Interviewer: The target is a bacterial phage-related protein: MKEFTAYIGEKFTIEWYSDEKEKSDVLDYFNELPDDLKIRTLVLFKKFADIGEIKDKTKFNFEGDSIFAFKPIPHRFLCFFVKGKKIIITNAFVKKTDKLPKNEKIRAIKRREDYETRSKKGIYY

The starting design is a 67-residue minibinder: EKVSEEELKKEFDKLRDEYKKSSSSSSSSSFKKKPIKFLLLIIKNGYSKLITKFLKDMDVEEFLGLE

In silico complex, binder last:
């Protein structure tokens, strides 16, 4: 069984989303970041996963439709919460404007639906 | 090229002990380069449990300047 764990926290476990071919383009995105941004991203994951919150909206925020974002500037990592204290990181991008790109939010919602569907069938893990 | 997670776990234990022993002295950028290089190595290898252990055991917030 292949596992895409990003961080195992005191409050939450954070995982990278993977598709039905066991590929994770958001993990690939992370692995292509400059070294300093890789570390900053993991520190944000650690803070949220260990403490259960990040009050600074410039670092973590609700994006609507039950989608949240970790914000290691200028990047955004979209995610959703799963029953059982898990957070699934769905996709990432560079934010160039004030508005969340609609296609990236739609992608996150579709990946949440895929996760939920495959998990219910017992074929995600 | 691939170093086993078990070998890196042993290396981490030594690194953590060296870092904690030295942390009572003044911090410098050279002092932090070895832990940062180790963290980047375990990230490259995808050893998520060891990454988690590193981030919990080391004071990684001091690394936000990334030297």
């Amino acid at each position: 069984m292949k596992e895409f764990t990003a961080y195992i926290g005191e409050k939450f476990t954070i995982e990278w989303y993977s598709d039905e071919k066991e590929k994770s383009d958001v993990l690939d995105y992370f692995n292509e970041l400059p070294d300093d941004l890789k570390i900053r991203t993991l520190v944000l994951f650690k803070k949220f996963a260990d403490i259960g919150e990040i009050k600074d909206k410039t670092k973590f925020n609700f994006e609507g439709d039950s989608i949240f974002a970790f914000k290691p500037i200028p990047h955004r990592f979209l995610c959703f919460f799963v029953k059982g204290k898990k957070i699934i990181i769905t996709n990432a991008f560079v934010k160039k404007t004030d508005k969340l790109p609609k296609n990236e939010k739609i992608r996150a919602i579709k990946r949440r639906e895929d996760y939920e569907t495959r998990s219910k069938k017992g074929i995600y893990y | 090229e691939k170093v086993s997670e078990e070998e890196l776990k042993k290396e981490f234990d030594k690194l953590r002990d060296e870092y904690k022993k030295s942390s009572s002295s003044s911090s410098s950028s050279s002092f932090k380069k070895k832990p940062i290089k180790f963290l980047l190595l375990i990230i490259k290898n995808g050893y998520s449990k060891l990454i988690t252990k590193f981030l919990k055991d080391m004071d990684v917030e001091e690394f936000l300047g990334l030297e």

Where do they meet?

Designer: Binder helix 2 rests on target F30, D35, I39 and L42. Helix 3 covers target T5, Y7, I8, E10 and K46, and helix 4 reaches target V43. Every structure and binding effect here is computed, not measured.

Interviewer: Binder K56 lies against target Y7, hydrogen-bonds to the I8 backbone and forms a salt bridge with E10. What is the net effect of K56I?

Designer: A large predicted loss, with no reliable pose. Isoleucine lacks the charged tip that probably anchors this position.

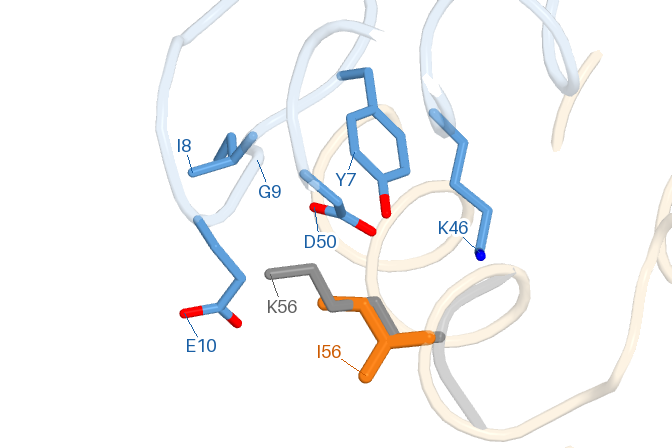
K56I (old side chain gray, new orange) with target Y7, I8 and E10 in blue. Here and below, any dashes link polar atoms that lie close in one sampled model; some don't hold up in repeat predictions, and the text doesn't count them.

Interviewer: Binder T52 touches target Y7 and I8, bonding to the latter's backbone. I claim T52S binds better. Agree?

Designer: Disagree; it's predicted to be about equal. Serine keeps the hydroxyl and those contacts, so the methyl seems dispensable.

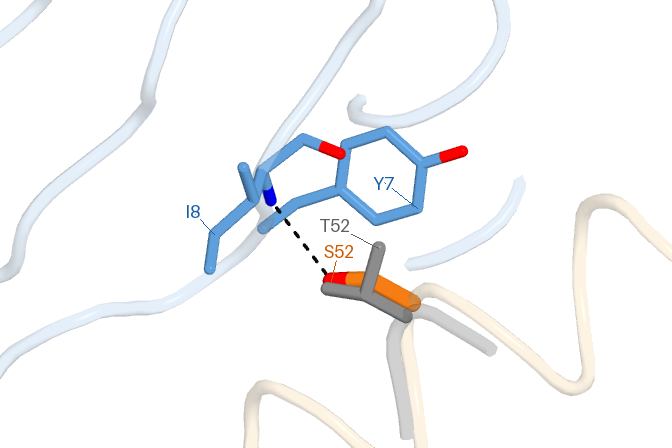
T52S beside target Y7 and I8.

Interviewer: Binder L40 rests on target D35 and I39, while L66 grazes target I39 and R40. Is L40Y with L66Q predicted to bind more strongly?

Designer: No, far more weakly, and no convincing complex emerges. Either leucine could matter, since both replacements are more polar.

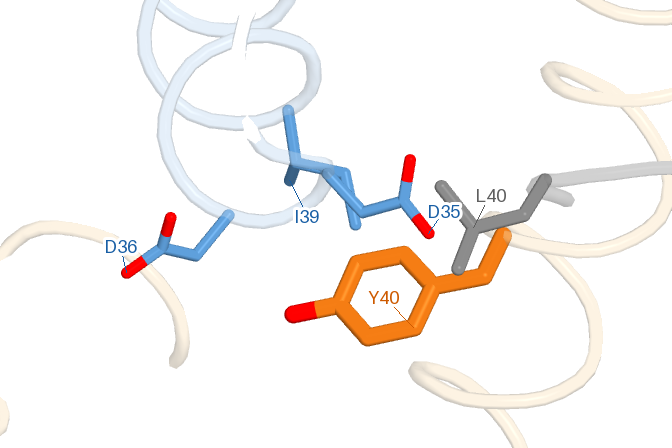
L40Y near target D35, D36 and I39.

Interviewer: Binder I43 contacts target F30 and L42, and E61 skims target V43, K46 and K47. Does I43V with E61D strengthen or weaken the complex?

Designer: It greatly weakens predicted binding, leaving the pose uncertain. Both side chains shorten and may fall short of their partners.

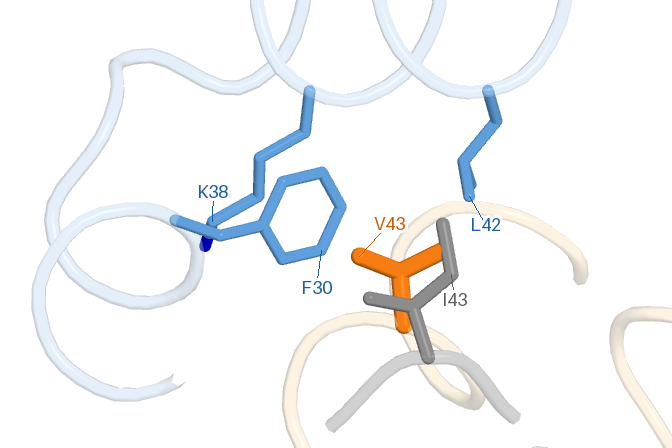
I43V with target F30, K38 and L42.

Interviewer: P35, in binder helix 2, has no lasting target contact. What is the net effect of P35A?

Designer: A predicted gain, making this the current lead. Alanine has no steady contact either, but binder E61 now meets target V43. Removing proline may steady the helix.

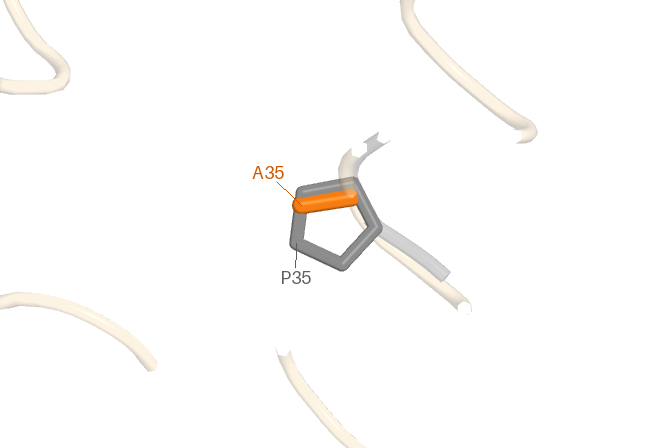
P35A, with no target residue close enough to draw.

Interviewer: Back to binder L40, on target D35 and I39. Would you agree that L40Y alone improves on the current lead?

Designer: No, predicted binding is far worse. Tyrosine keeps both partners and binder L66 gains target V43, but binder S48 loses a hydrogen bond to target E3. The bulky ring may disturb the fit.

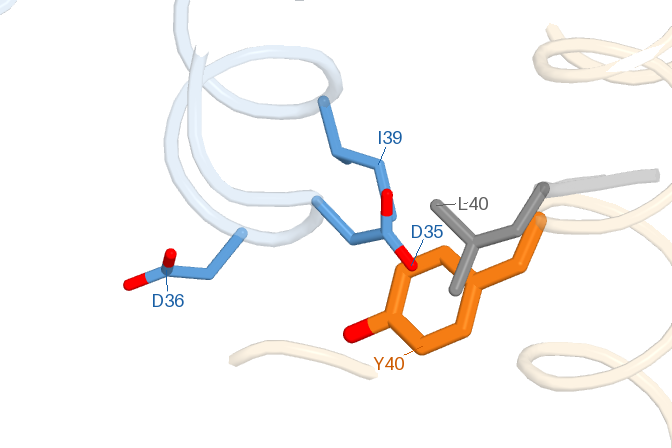
L40Y against target D35, D36 and I39.

Interviewer: Binder I51 brushes target L42, and K56 now engages target D50 besides Y7, I8 and E10. Is I51L with K56Y expected to bind more strongly?

Designer: No, much more weakly, with no dependable pose. I suspect the lost positive charge, though I51L may contribute.

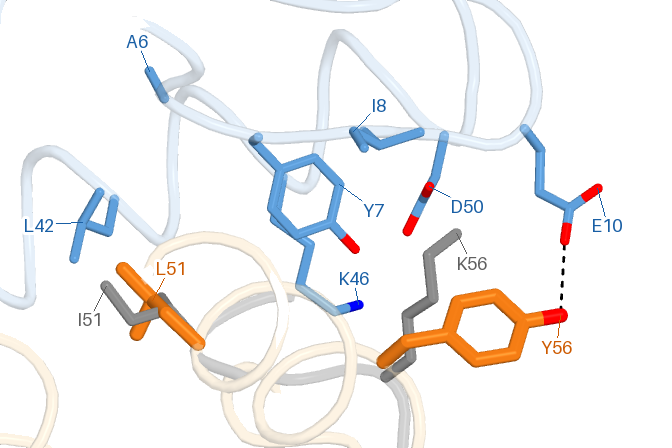
K56Y and I51L with target Y7, E10, L42 and D50.

Interviewer: Binder I43 sits on target F30 and L42, while S48 bonds to target E3 and touches T5. Does I43F with S48H strengthen or weaken the complex?

Designer: It sharply weakens the modelled complex, and the binder shifts. Phenylalanine meets target Y7, I39, L42 and K46, and histidine also meets Y7. Binder I36 gains target D35 and D36, and L40 gains target K38, but T52 loses its hold on target Y7 and I8. The rings may not fit the original arrangement.

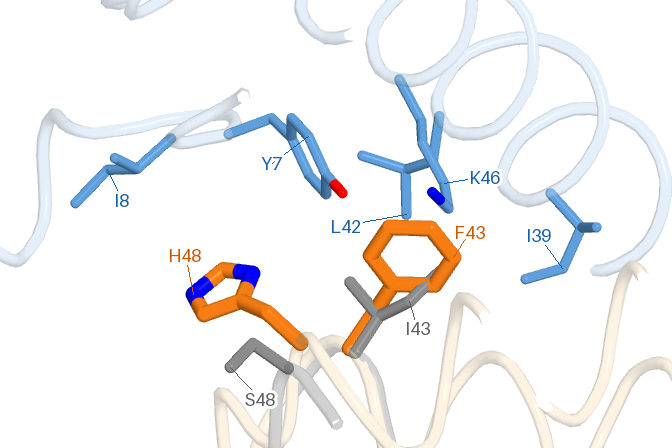
I43F and S48H with target Y7, I39, L42 and K46.

Interviewer: Binder L39 and L66 both lean on target I39. What is the net effect of L39S with L66N?

Designer: A large computed loss, without a settled pose. Polar replacements probably cover that hydrophobic side chain poorly.

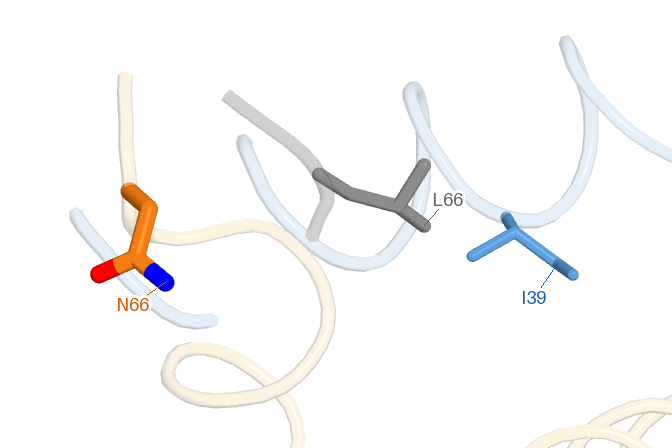
L66N beside target I39.

Interviewer: Binder L55 lies against target Y7 and K46. Suppose I say L55T binds better.

Designer: I disagree; it's predicted to bind far worse, and its placement is uncertain. Threonine is shorter, more polar and less suited to helices, any of which could hurt.

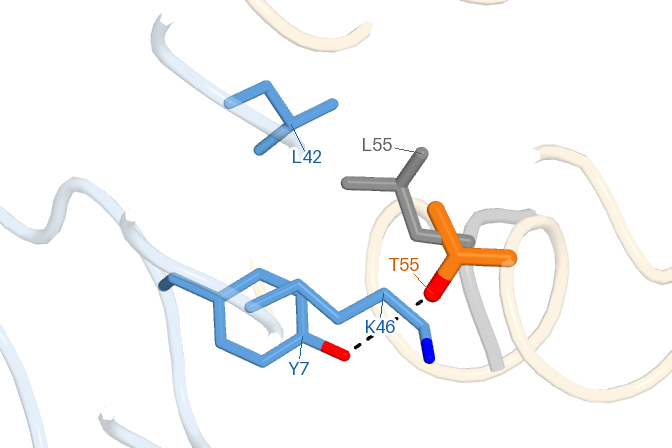
L55T with target Y7, L42 and K46.

Interviewer: Binder E61 touches target V43 and pairs with K47, while E67 grazes target R40, K47 and K59. Is E61L with E67H predicted to bind more strongly?

Designer: No, more weakly. Leucine touches target K47 without the salt bridge, histidine makes a backbone hydrogen bond to target K59, and binder V60 gains target K46. Removing acids beside this basic patch is the likely cost.

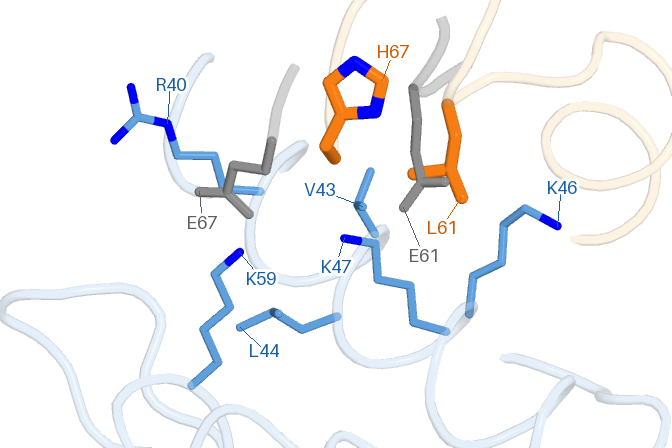
E61L and E67H near target V43, K47 and K59.

Interviewer: Binder S48 contacts target E3 and T5, and K56 holds target Y7, I8, E10 and D50. Does S48L with K56N strengthen or weaken binding?

Designer: It's predicted to weaken it greatly. Leucine keeps only target T5, asparagine just hydrogen-bonds to target Y7, and binder T52 loses its bond to target I8. The missing salt bridges plausibly contribute.

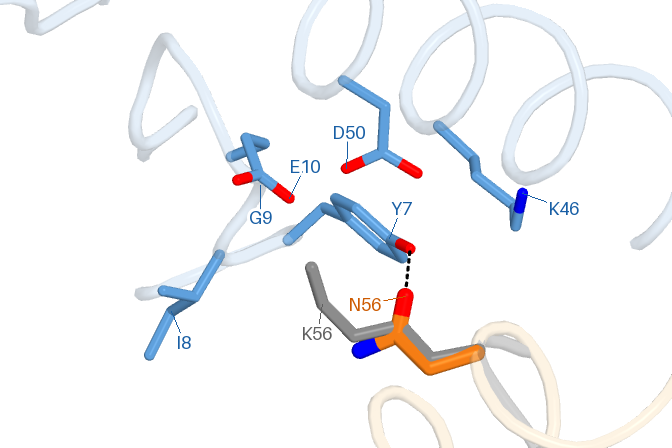
K56N with target Y7, I8, E10 and D50.

Interviewer: L64, in binder helix 4, makes no consistent contact. What is the net effect of L64M?

Designer: A predicted gain, so it joins P35A in the current lead. Methionine reaches target D36 and I39, perhaps because it is longer and more flexible.

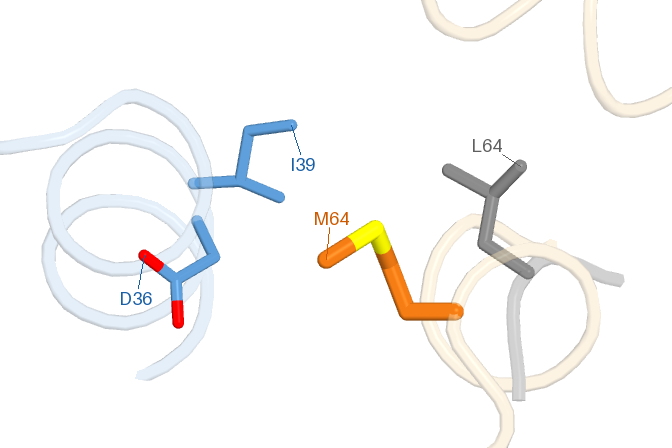
L64M beside target D36 and I39.

Interviewer: Binder V60 now only brushes target I39 and V43. I claim V60L binds better. Agree?

Designer: Disagree; it's computed to bind far worse. Leucine's contacts remain faint. Binder E67 gains a backbone hydrogen bond to target K59, but I36 loses target I39 and M64 loses target D36. Leucine's shape may unsettle nearby packing.

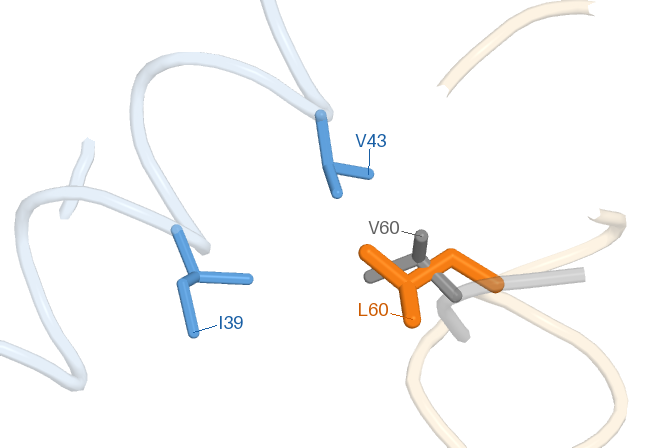
V60L near target I39 and V43.

Interviewer: Binder S48 bonds to target E3 and touches T5. Is S48Y predicted to bind more strongly?

Designer: No, it appears comparable, so serine stays. Tyrosine covers target T5 and I8, perhaps offsetting the lost hydrogen bond and binder L55's lost contact with target K46.

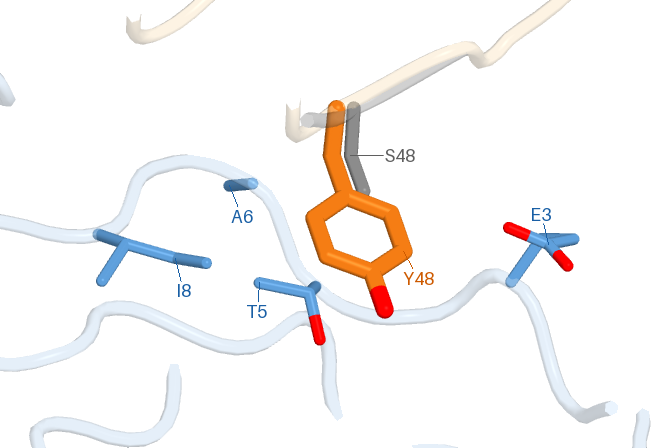
S48Y with target E3, T5 and I8.

Interviewer: Binder loop residues S22 and E67 have no steady target partners. Does S22Q with E67N strengthen or weaken the complex?

Designer: It strengthens the modelled complex, and both swaps enter the current lead. Neither new residue engages the target steadily, so the contacts don't explain it.

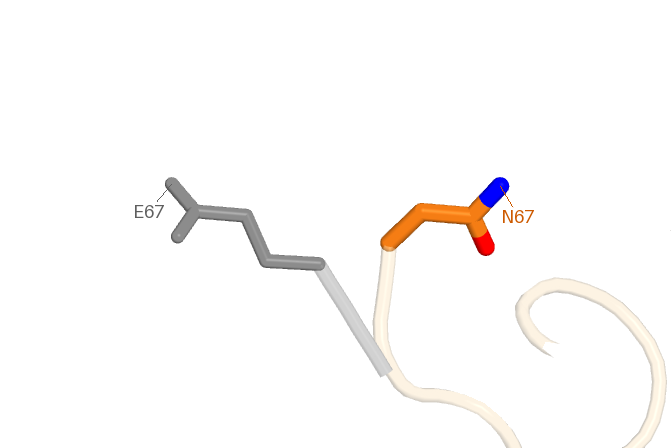
E67N, with no target residue close enough to draw.

Interviewer: Binder V60 still skims target I39 and V43. What is the net effect of V60I?

Designer: Essentially none is predicted, so valine stays. The light contacts persist, though binder I36 loses target I39. Isoleucine shares valine's branching next to the backbone, which may explain why it fares better than leucine.

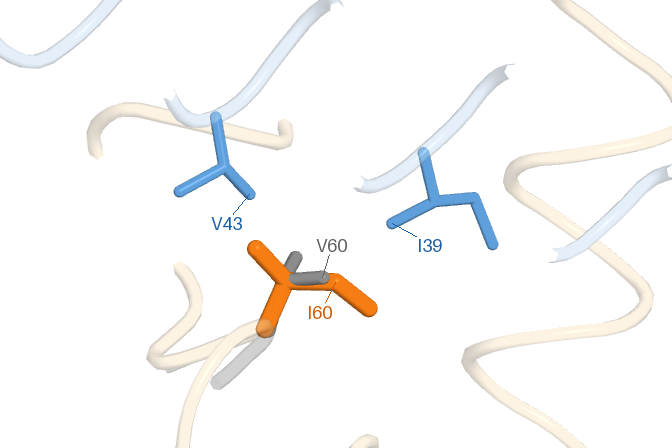
V60I near target I39 and V43.

Interviewer: Binder L39 rests on target I39, and I43 on target F30 and L42. Would you agree that L39V with I43V binds better?

Designer: No, it's predicted to bind far worse, with no trustworthy pose. Shorter side chains probably leave gaps over the hydrophobic patch, though neither swap is isolated.

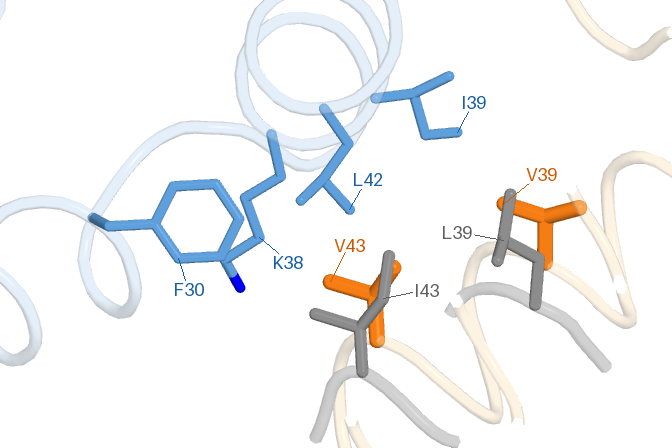
I43V and L39V with target F30, I39 and L42.

Interviewer: Which design comes out best?

Designer: The one carrying S22Q, P35A, L64M and E67N, predicted to bind far better than the start, with a confidently modelled interface: EKVSEEELKKEFDKLRDEYKKQSSSSSSSSFKKKAIKFLLLIIKNGYSKLITKFLKDMDVEEFMGLN

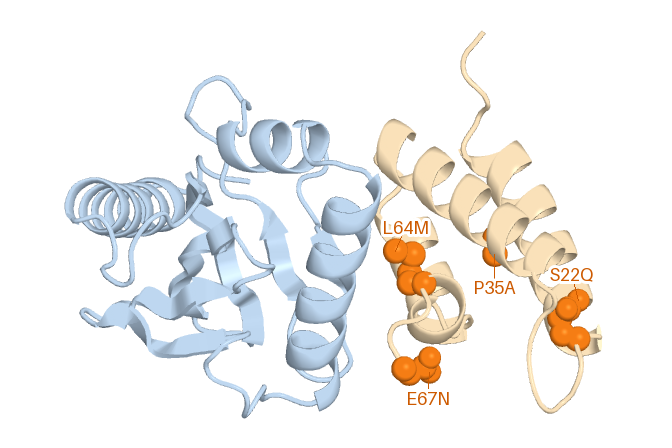
The final complex, with the target pale blue, the binder pale orange and changed side chains as orange spheres.

Interviewer: So what does this target want from a binder?

Designer: The predictions favor aliphatic side chains on binder helix 2, with I36, L39 and L40 around target I39, and I43 against target F30 and L42. Alanine is preferred to proline at binder position 35.

On binder helix 3, they favor a small hydroxyl at 52 for the target's I8 backbone, leucine at 55 against target Y7 and K46, and lysine at 56 to pair with target E10 and D50. Binder position 48 accepts serine or tyrosine.

On binder helix 4, they favor valine or isoleucine at 60, methionine at 64 to reach target D36 and I39, and probably glutamate at 61 opposite target K47.

The clearest swaps to avoid are L40Y, L55T, K56I and V60L. Shrinking binder L39 or I43, putting a ring at 43 or making L66 polar also looks unfavorable, though that evidence comes only from paired swaps.